Swapping side chains on a minibinder for MoaB

The target is molybdenum cofactor biosynthesis protein B (MoaB) from Methanobrevibacter.

Target sequence: MESETTKQHQDESSNNITCGIITLSDSRDKKEDLSGDYIENELKKRYTVKSREIIKDEKDDLLKSIDEMINNNVDVILTNGGTGLSERDITVESVEKLFDKKIDGFGEIFRHQSYIEIGSGALLSRATAGVYKKCCIFSMPGSPNAVKTALNIIIDELPHIVHHAKK

Starting binder: SEFRERLREATEDEVRQAREAAERGDPQQLEVYLDFLAVAFQKSSGVEFTPEQREELRQLFLEGDPSAEEVFLEMADRARREAERRQ

The two are predicted to dock like this:
């Protein structure tokens, strides 16, 4: 349960939050993006989804999409995919180089919840978050379980987090 | 049909994962994949997955019934066709 102070801030700065969604997948043409669909559906219950893109696992494409969304005044970007340990997994390393401030708690809580759900498989659960040019970026694995877990952690907190990131 | 084949391809991983979760007795994971099948159902048919349809599909997975995927596809195809008739 959120603190009383956090609830008051959410109520006052509420649901004018604009969101962007980025799915990183090398197989973009051959499979529907159900994880991106799930994210969009959940965000739209309370917030505005202003931009959504599906890109390949390429650093330059990711950085370009982030900058375009920031230039379009997106408050929060949620990325899914590209967080594994292969050479093609570039998301975590790419976004962490951008951050002005890292939100260490997201990754910590994500792995804690993942451990409860899947046990020591959570050792491989790479997720990160931070503030870049006053935009909050949350990056998570692309699996259904990871996406659901990440949203459960952050969806109610987004107004509060955005409020502090813009100060 | 093209509708059913496209939906099958879009959801084959989720169906496999739901089946595997049911086989190992993991109801939490089964619900995660049923959630994602519900997303695919709504996107493809334009109609929400009813609690009754979800429960039927859940039981098919829990019983290890090999028809679970085809039942899902038929539910979505029928819902799509019914939605089109109302237009």
């Amino acid at each position: 349960m959120e603190s009383e102070t956090t609830k008051q801030h959410q109520d006052e700065s509420s649901n004018n939050i604009t969101c962007g969604i980025i799915t990183l997948s090398d197989s973009r043409d051959k499979k529907e993006d159900l994880s991106g669909d799930y994210i969009e559906n959940e965000l739209k219950k309370r917030y505005t989804v202003k931009s959504r893109e599906i890109i390949k696992d390429e650093k330059d494409d990711l950085l370009k999409s982030i900058d375009e969304m920031i230039n379009n005044n997106v408050d929060v970007i949620l990325t899914n995919g590209g967080t594994g340990l292969s050479e093609r997994d570039i998301t975590v390393e790419s976004v962490e180089k951008l951050f002005d401030k890292k939100i260490d708690g997201f990754g910590e809580i994500f792995r804690h919840q993942s451990y409860i759900e899947i046990g020591s498989g959570a050792l491989l659960s790479r997720a990160t978050a931070g503030v870049y040019k006053k935009c909050c970026i949350f990056s998570m694995p692309g699996s259904p379980n990871a996406v659901k877990t990440a949203l459960n952690i952050i969806i109610d907190e987004l107004p509060h987090i955005v409020h502090h990131a813009k100060k | 049909s093209e509708f059913r084949e496209r939906l099958r391809e879009a959801t084959e991983d989720e169906v496999r994962q739901a089946r595997e979760a049911a086989e190992r007795g993991d109801p939490q994971q089964l619900e995660v994949y049923l959630d994602f099948l519900a997303v695919a159902f709504q996107k493809s048919s334009g109609v929400e997955f009813t609690p009754e349809q979800r429960e039927e599909l859940r039981q098919l997975f829990l019983e290890g019934d090999p028809s679970a995927e085809e039942v899902f596809l038929e539910m979505a195809d029928r819902a799509r066709r019914e939605a089109e008739r109302r237009q």

Every structure and outcome here is a computed prediction, with no experiment behind it.

1. Q: Binder V39 rests against target D37 and Y38, and binder K43 forms salt bridges with target E32 and D37. What do V39->R and K43->N do? A: The modelled interface deteriorates sharply, and the starting design remains the working design. No reliable pose emerges. Crowding by the long arginine or the loss of the lysine's contacts could be responsible.

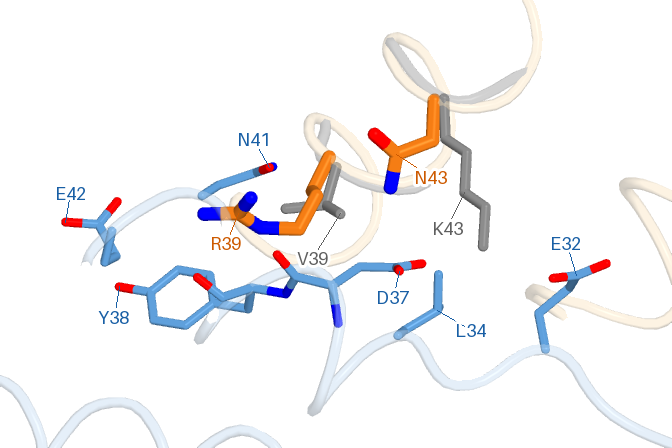
V39->R and K43->N overlaid on the starting pose near target E32, D37 and Y38, with old side chains gray, new ones orange and target residues blue. The close-ups each come from a single predicted structure, whose polar contacts are dashed; the discussion ignores those that don't recur across predictions.

2. Q: Binder R6 has no lasting target contact, while V32 lies against target P144. How do R6->T and V32->A fare? A: The pair is predicted to be very damaging and is dropped. The binder's placement becomes uncertain. Alanine offers the proline less nonpolar surface, but the blame cannot be pinned on either swap.

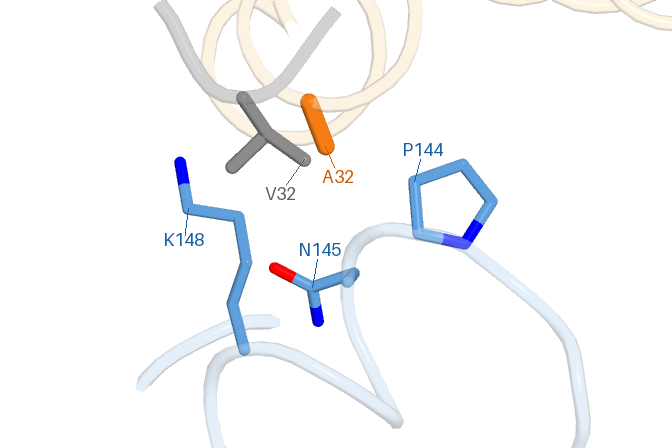
V32->A beside target P144, N145 and K148.

3. Q: Binder D35 pairs with target K148, and K43 with target E32 and D37. What follows from D35->L and K43->F? A: The mutant is discarded, as the swaps are predicted to be very harmful. It has no dependable pose. Neither greasy side chain can form salt bridges or hydrogen bonds, which probably leaves the target's charges poorly partnered.

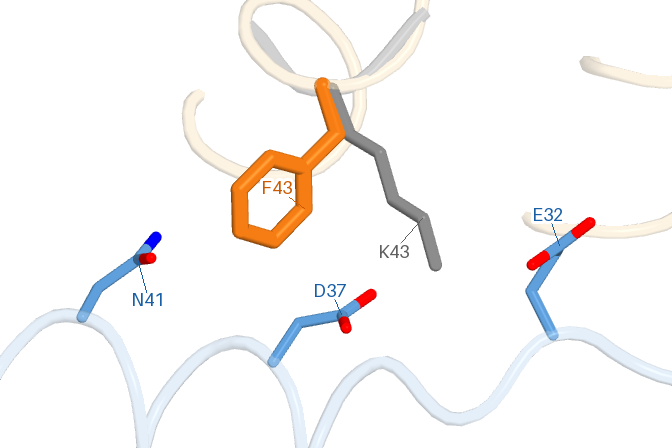
K43->F overlaid on the working design's pose, near target E32, D37 and N41.

4. Q: On the binder's first helix, T11 grazes target L34 and R16 has no regular partner. What about T11->V with R16->E? A: The modelled interface improves, making this the working design. V11 still only grazes L34 and E16 makes no lasting contact, so the contacts don't explain the gain.

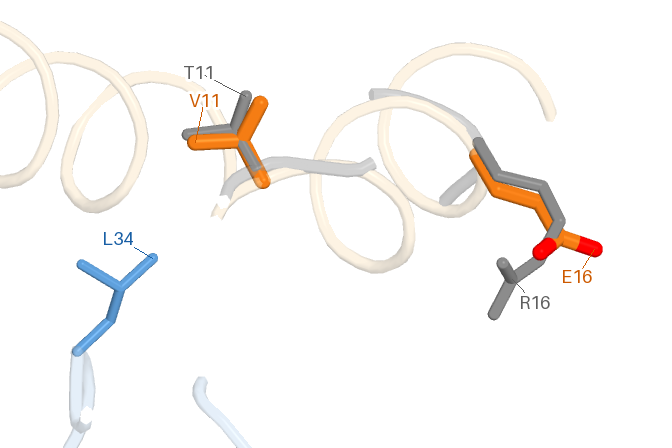
T11->V and R16->E, with target L34.

5. Q: Binder V32 now touches target P144 and N145, and F36 nestles among target L34, S35, Y38 and P144. How does V32->A go with F36->Y? A: This pair is predicted to be harmful and is not kept. Both positions retain their neighbours, and Y36 adds a hydrogen bond to the backbone of target G142. However, binder D13 loses its salt bridge to target K31, while K43 no longer sits near the like-charged target R52. Fitting in the hydroxyl may disturb the binder's seating.

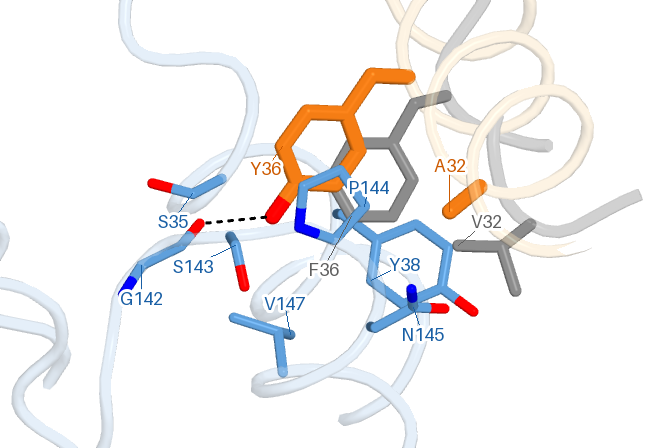
F36->Y and V32->A near target S35, Y38, G142 and P144.

6. Q: Binder E12 brushes target K31, and F36 fills the patch between target L34, Y38 and P144. What happens with E12->K and F36->E? A: The modelled interface deteriorates badly, so the working design stands. No convincing pose remains. A carboxylate is probably a poor substitute for a ring on this largely nonpolar patch, though K12 might also repel target K31.

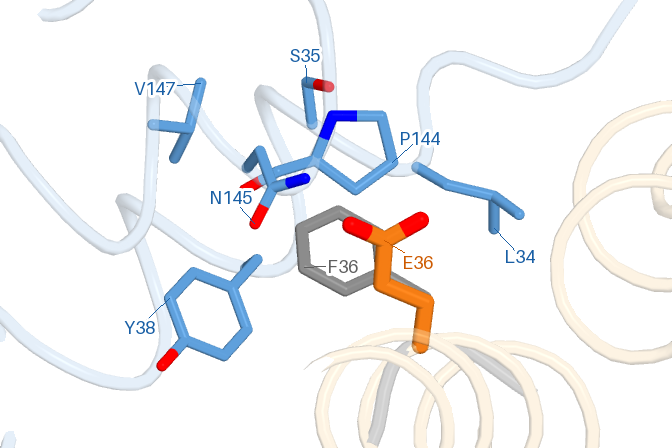
F36->E overlaid on the working design's pose, among target L34, S35, Y38 and P144.

7. Q: Binder E14 leans on target L34, while Q59, on the third helix, has no consistent target contact. What comes of E14->D and Q59->R? A: They are predicted to be highly damaging, and both are set aside. D14 only skims target L34 and P144, and R59 finds no partner. The binder shifts, and its D13 loses the salt bridge to target K31. Aspartate, one carbon shorter, may lack the reach to hold this helix in place.

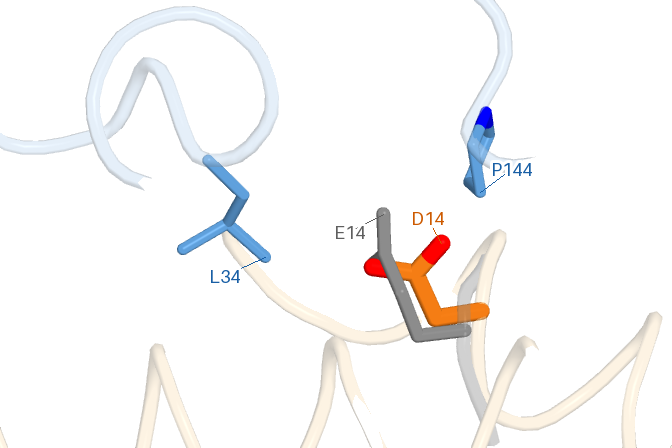
E14->D near target L34 and P144.

8. Q: Binder V39 touches target D37, and neighbouring A40 touches target L34. What is the effect of V39->T and A40->I? A: A very harmful one is predicted, and neither swap carries forward. The pose is too uncertain to read contacts from. Threonine makes position 39 more polar, and branched isoleucine may fit awkwardly at 40; either could matter.

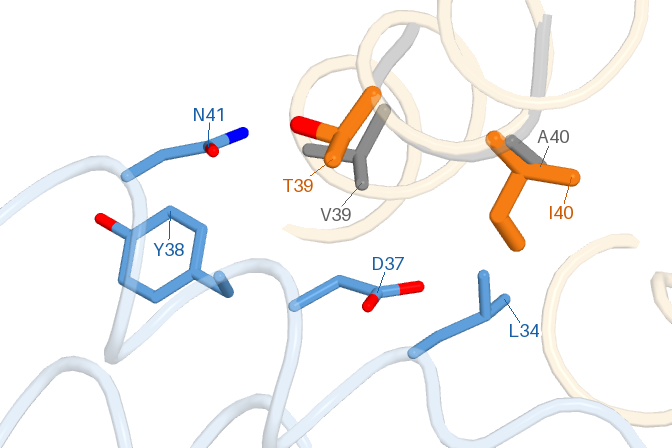
V39->T and A40->I overlaid on the working design's pose, near target L34, D37 and Y38.

9. Q: Binder Q29 hydrogen-bonds to target N145, and A83, on the fourth helix, has no stable target contact. Where do Q29->E and A83->R lead? A: They are predicted to be tolerated, but with no clear gain the working design stays. E29 only brushes N145, and R83 remains unengaged. That hydrogen bond therefore seems dispensable.

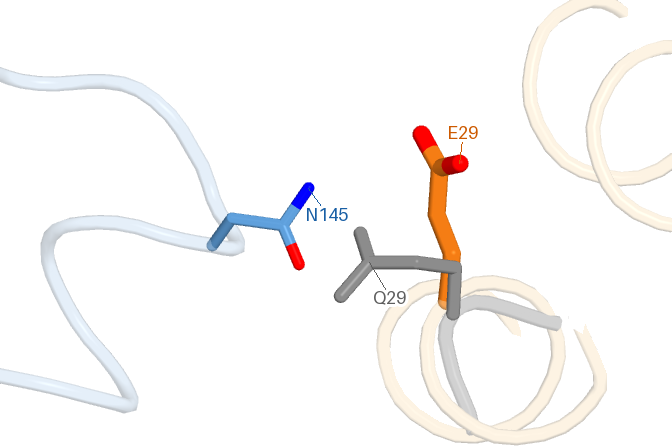
Q29->E beside target N145.

10. Q: Binder E9 lightly touches target K30 and K31, and F36 contacts target L34, S35, Y38 and P144. How does E9->D fare with F36->Y? A: The modelled interface deteriorates, and the mutant is passed over. D9 falls out of contact. Y36 keeps its neighbours and hydrogen-bonds to target S35, and binder D35 now leans on target Y38, but binder D13 again loses target K31. Two setbacks with different partners suggest that the hydroxyl costs more than its hydrogen bond returns.

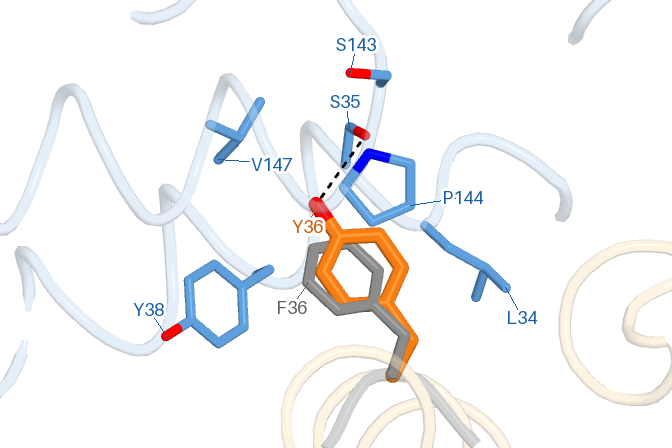
F36->Y among target L34, S35, Y38 and P144.

11. Q: With binder E9 skimming target K30 and K31, and E14 resting on target L34, what do E9->G and E14->D bring? A: The combination is predicted to be severely damaging and is left behind. G9 has no lasting contact, D14 just grazes target L34 and P144, and the salt bridge from binder D13 to target K31 disappears. The resemblance to mutant 7 points toward the shortened side chain at 14, although glycine can also destabilize a helix.

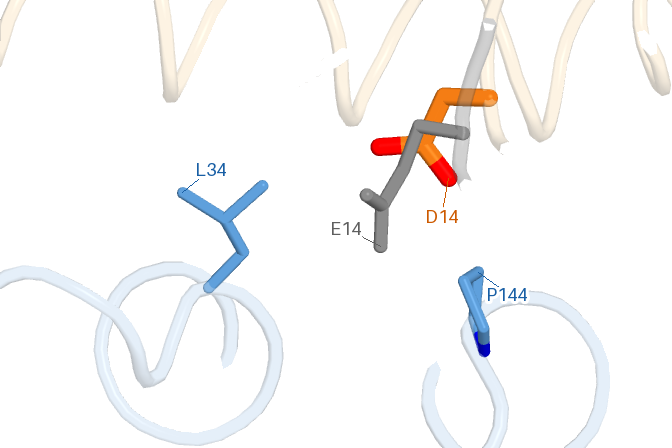
E14->D with target L34 and P144.

12. Q: Binder E12 makes glancing contact with target K31, and V39 sits against target D37. What about E12->W and V39->M? A: The working design is retained, because these swaps are predicted to be harmful. W12 finds no steady partner, while M39 spreads across target L34, D37 and Y38. The wider contact doesn't explain the decline; perhaps compact valine fits better, or the tryptophan carries a cost.

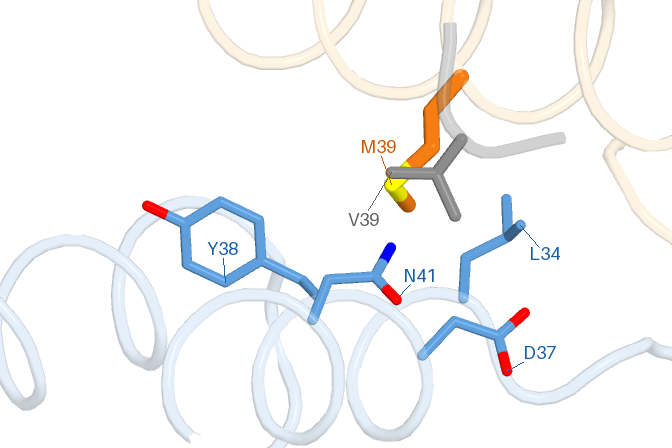
V39->M near target L34, D37, Y38 and N41.

13. Q: Binder Y33 lies on target P144, and A40 on target L34. What do Y33->L and A40->H do? A: They are predicted to be advantageous, and both enter the working design. L33 keeps the proline contact. H40 touches target E32 and L34 and hydrogen-bonds to target D37. Elsewhere, binder R6 gains a salt bridge with target E32, V11 settles onto target L34, and V39 reaches target N41. Histidine plausibly suits this spot by combining packing with hydrogen bonding, though the leucine may share the credit.

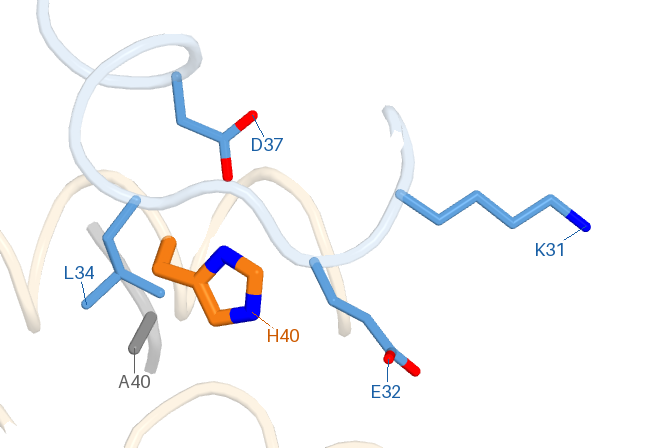
A40->H among target K31, E32, L34 and D37.

14. Q: Binder D35 forms a salt bridge with target K148, while S44 has no regular partner. How do D35->E and S44->R turn out? A: The modelled interface improves, and the working design takes both. E35 keeps the salt bridge and adds packing and a hydrogen bond with target Y38, despite nearing the negative target E42. R44 lies along target K31, hydrogen-bonds to its backbone and forms a salt bridge with target D37, which binder K43 gives up. Both longer side chains likely help by reaching new partners.

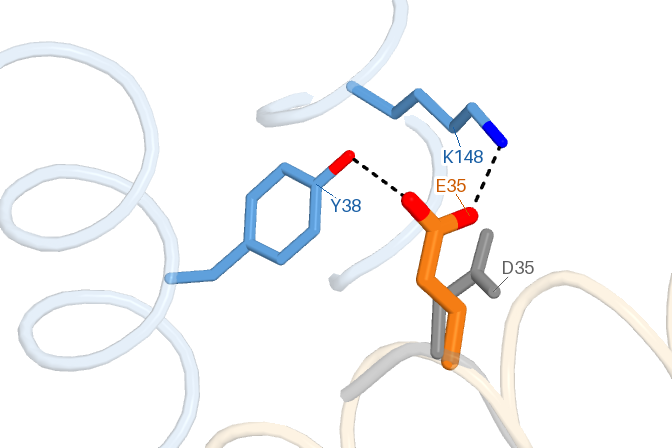
D35->E beside target Y38 and K148.

15. Q: Binder R6 now forms salt bridges with target D29 and E32. Binder K43 touches target D37 and pairs with target E40, but sits near the positive target R52. What follows from R6->K and K43->Y? A: The pair is predicted to be helpful and joins the working design. K6 has no lasting contact, while Y43 lies against target D37 and E40 and hydrogen-bonds to E40. Tyrosine may remove the repulsion from R52 while still offering a polar tip, which the phenylalanine in mutant 3 lacked.

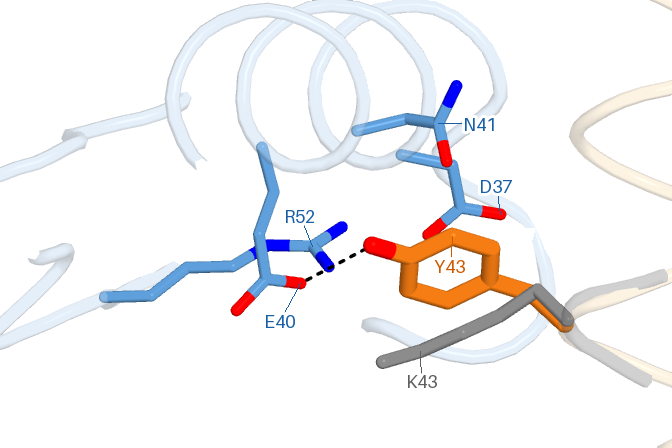
K43->Y near target D37, E40, N41 and R52.

16. Q: Binder A10 touches target E32 and makes a backbone hydrogen bond to target R28. Binder E14 forms a salt bridge with R28 and rests on target L34. What happens with A10->I and E14->M? A: The modelled interface deteriorates steeply, and the swaps are rejected. I10 lies on target L34 instead, and M14 loses contact. Binder V11, D13 and L33 also lose their holds on target L34, R28 and P144, respectively. Added bulk at 10 and the missing charge at 14 may together unseat the first helix.

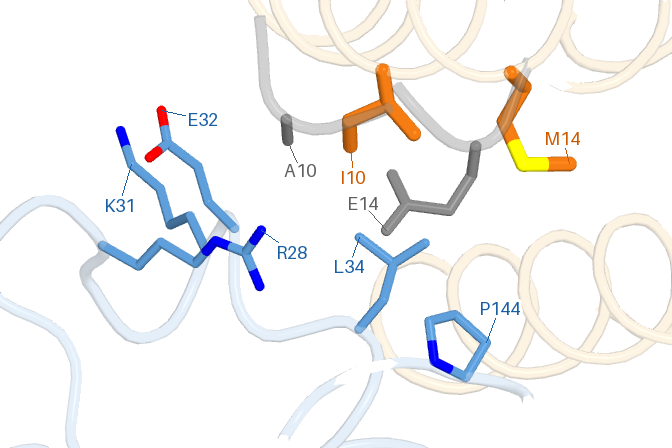
A10->I and E14->M near target R28, E32, L34 and P144.

The best design is mutant 15, which also carries the swaps from mutants 4, 13 and 14. Its modelled interface is far better than the starting one and is predicted with confidence.

Final binder: SEFREKLREAVEDEVEQAREAAERGDPQQLEVLLEFLAVHFQYRSGVEFTPEQREELRQLFLEGDPSAEEVFLEMADRARREAERRQ

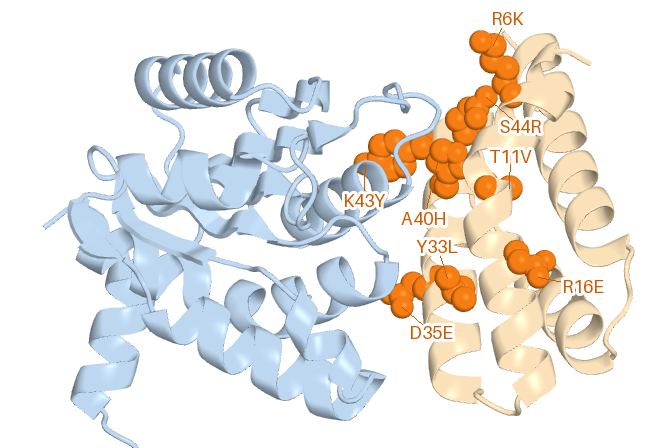
The final complex, with the target pale blue, the binder pale orange and side chains that differ from the start shown as orange spheres.

So what does MoaB want from a binder? Swaps came in pairs, so individual preferences are inferences. The predictions favor a nonpolar centre on the binder's second helix: F36 against target Y38, P144 and V147, V32 and L33 on target P144, and compact V39 by target D37, Y38 and N41. Around it, they favor side chains that both pack and make polar contacts: E35 for target Y38 and K148, H40 for target D37, Y43 for target E40, and R44 for the backbone of target K31. On the first helix, they favor small A10, V11 against target L34, and acidic D13 and E14 facing target R28.

The predictions argue against shortening or neutralizing binder E14, adding a hydroxyl or charge at 36, shrinking V32, replacing V39, placing isoleucine at 10 or 40, and putting purely greasy side chains at 35 and 43.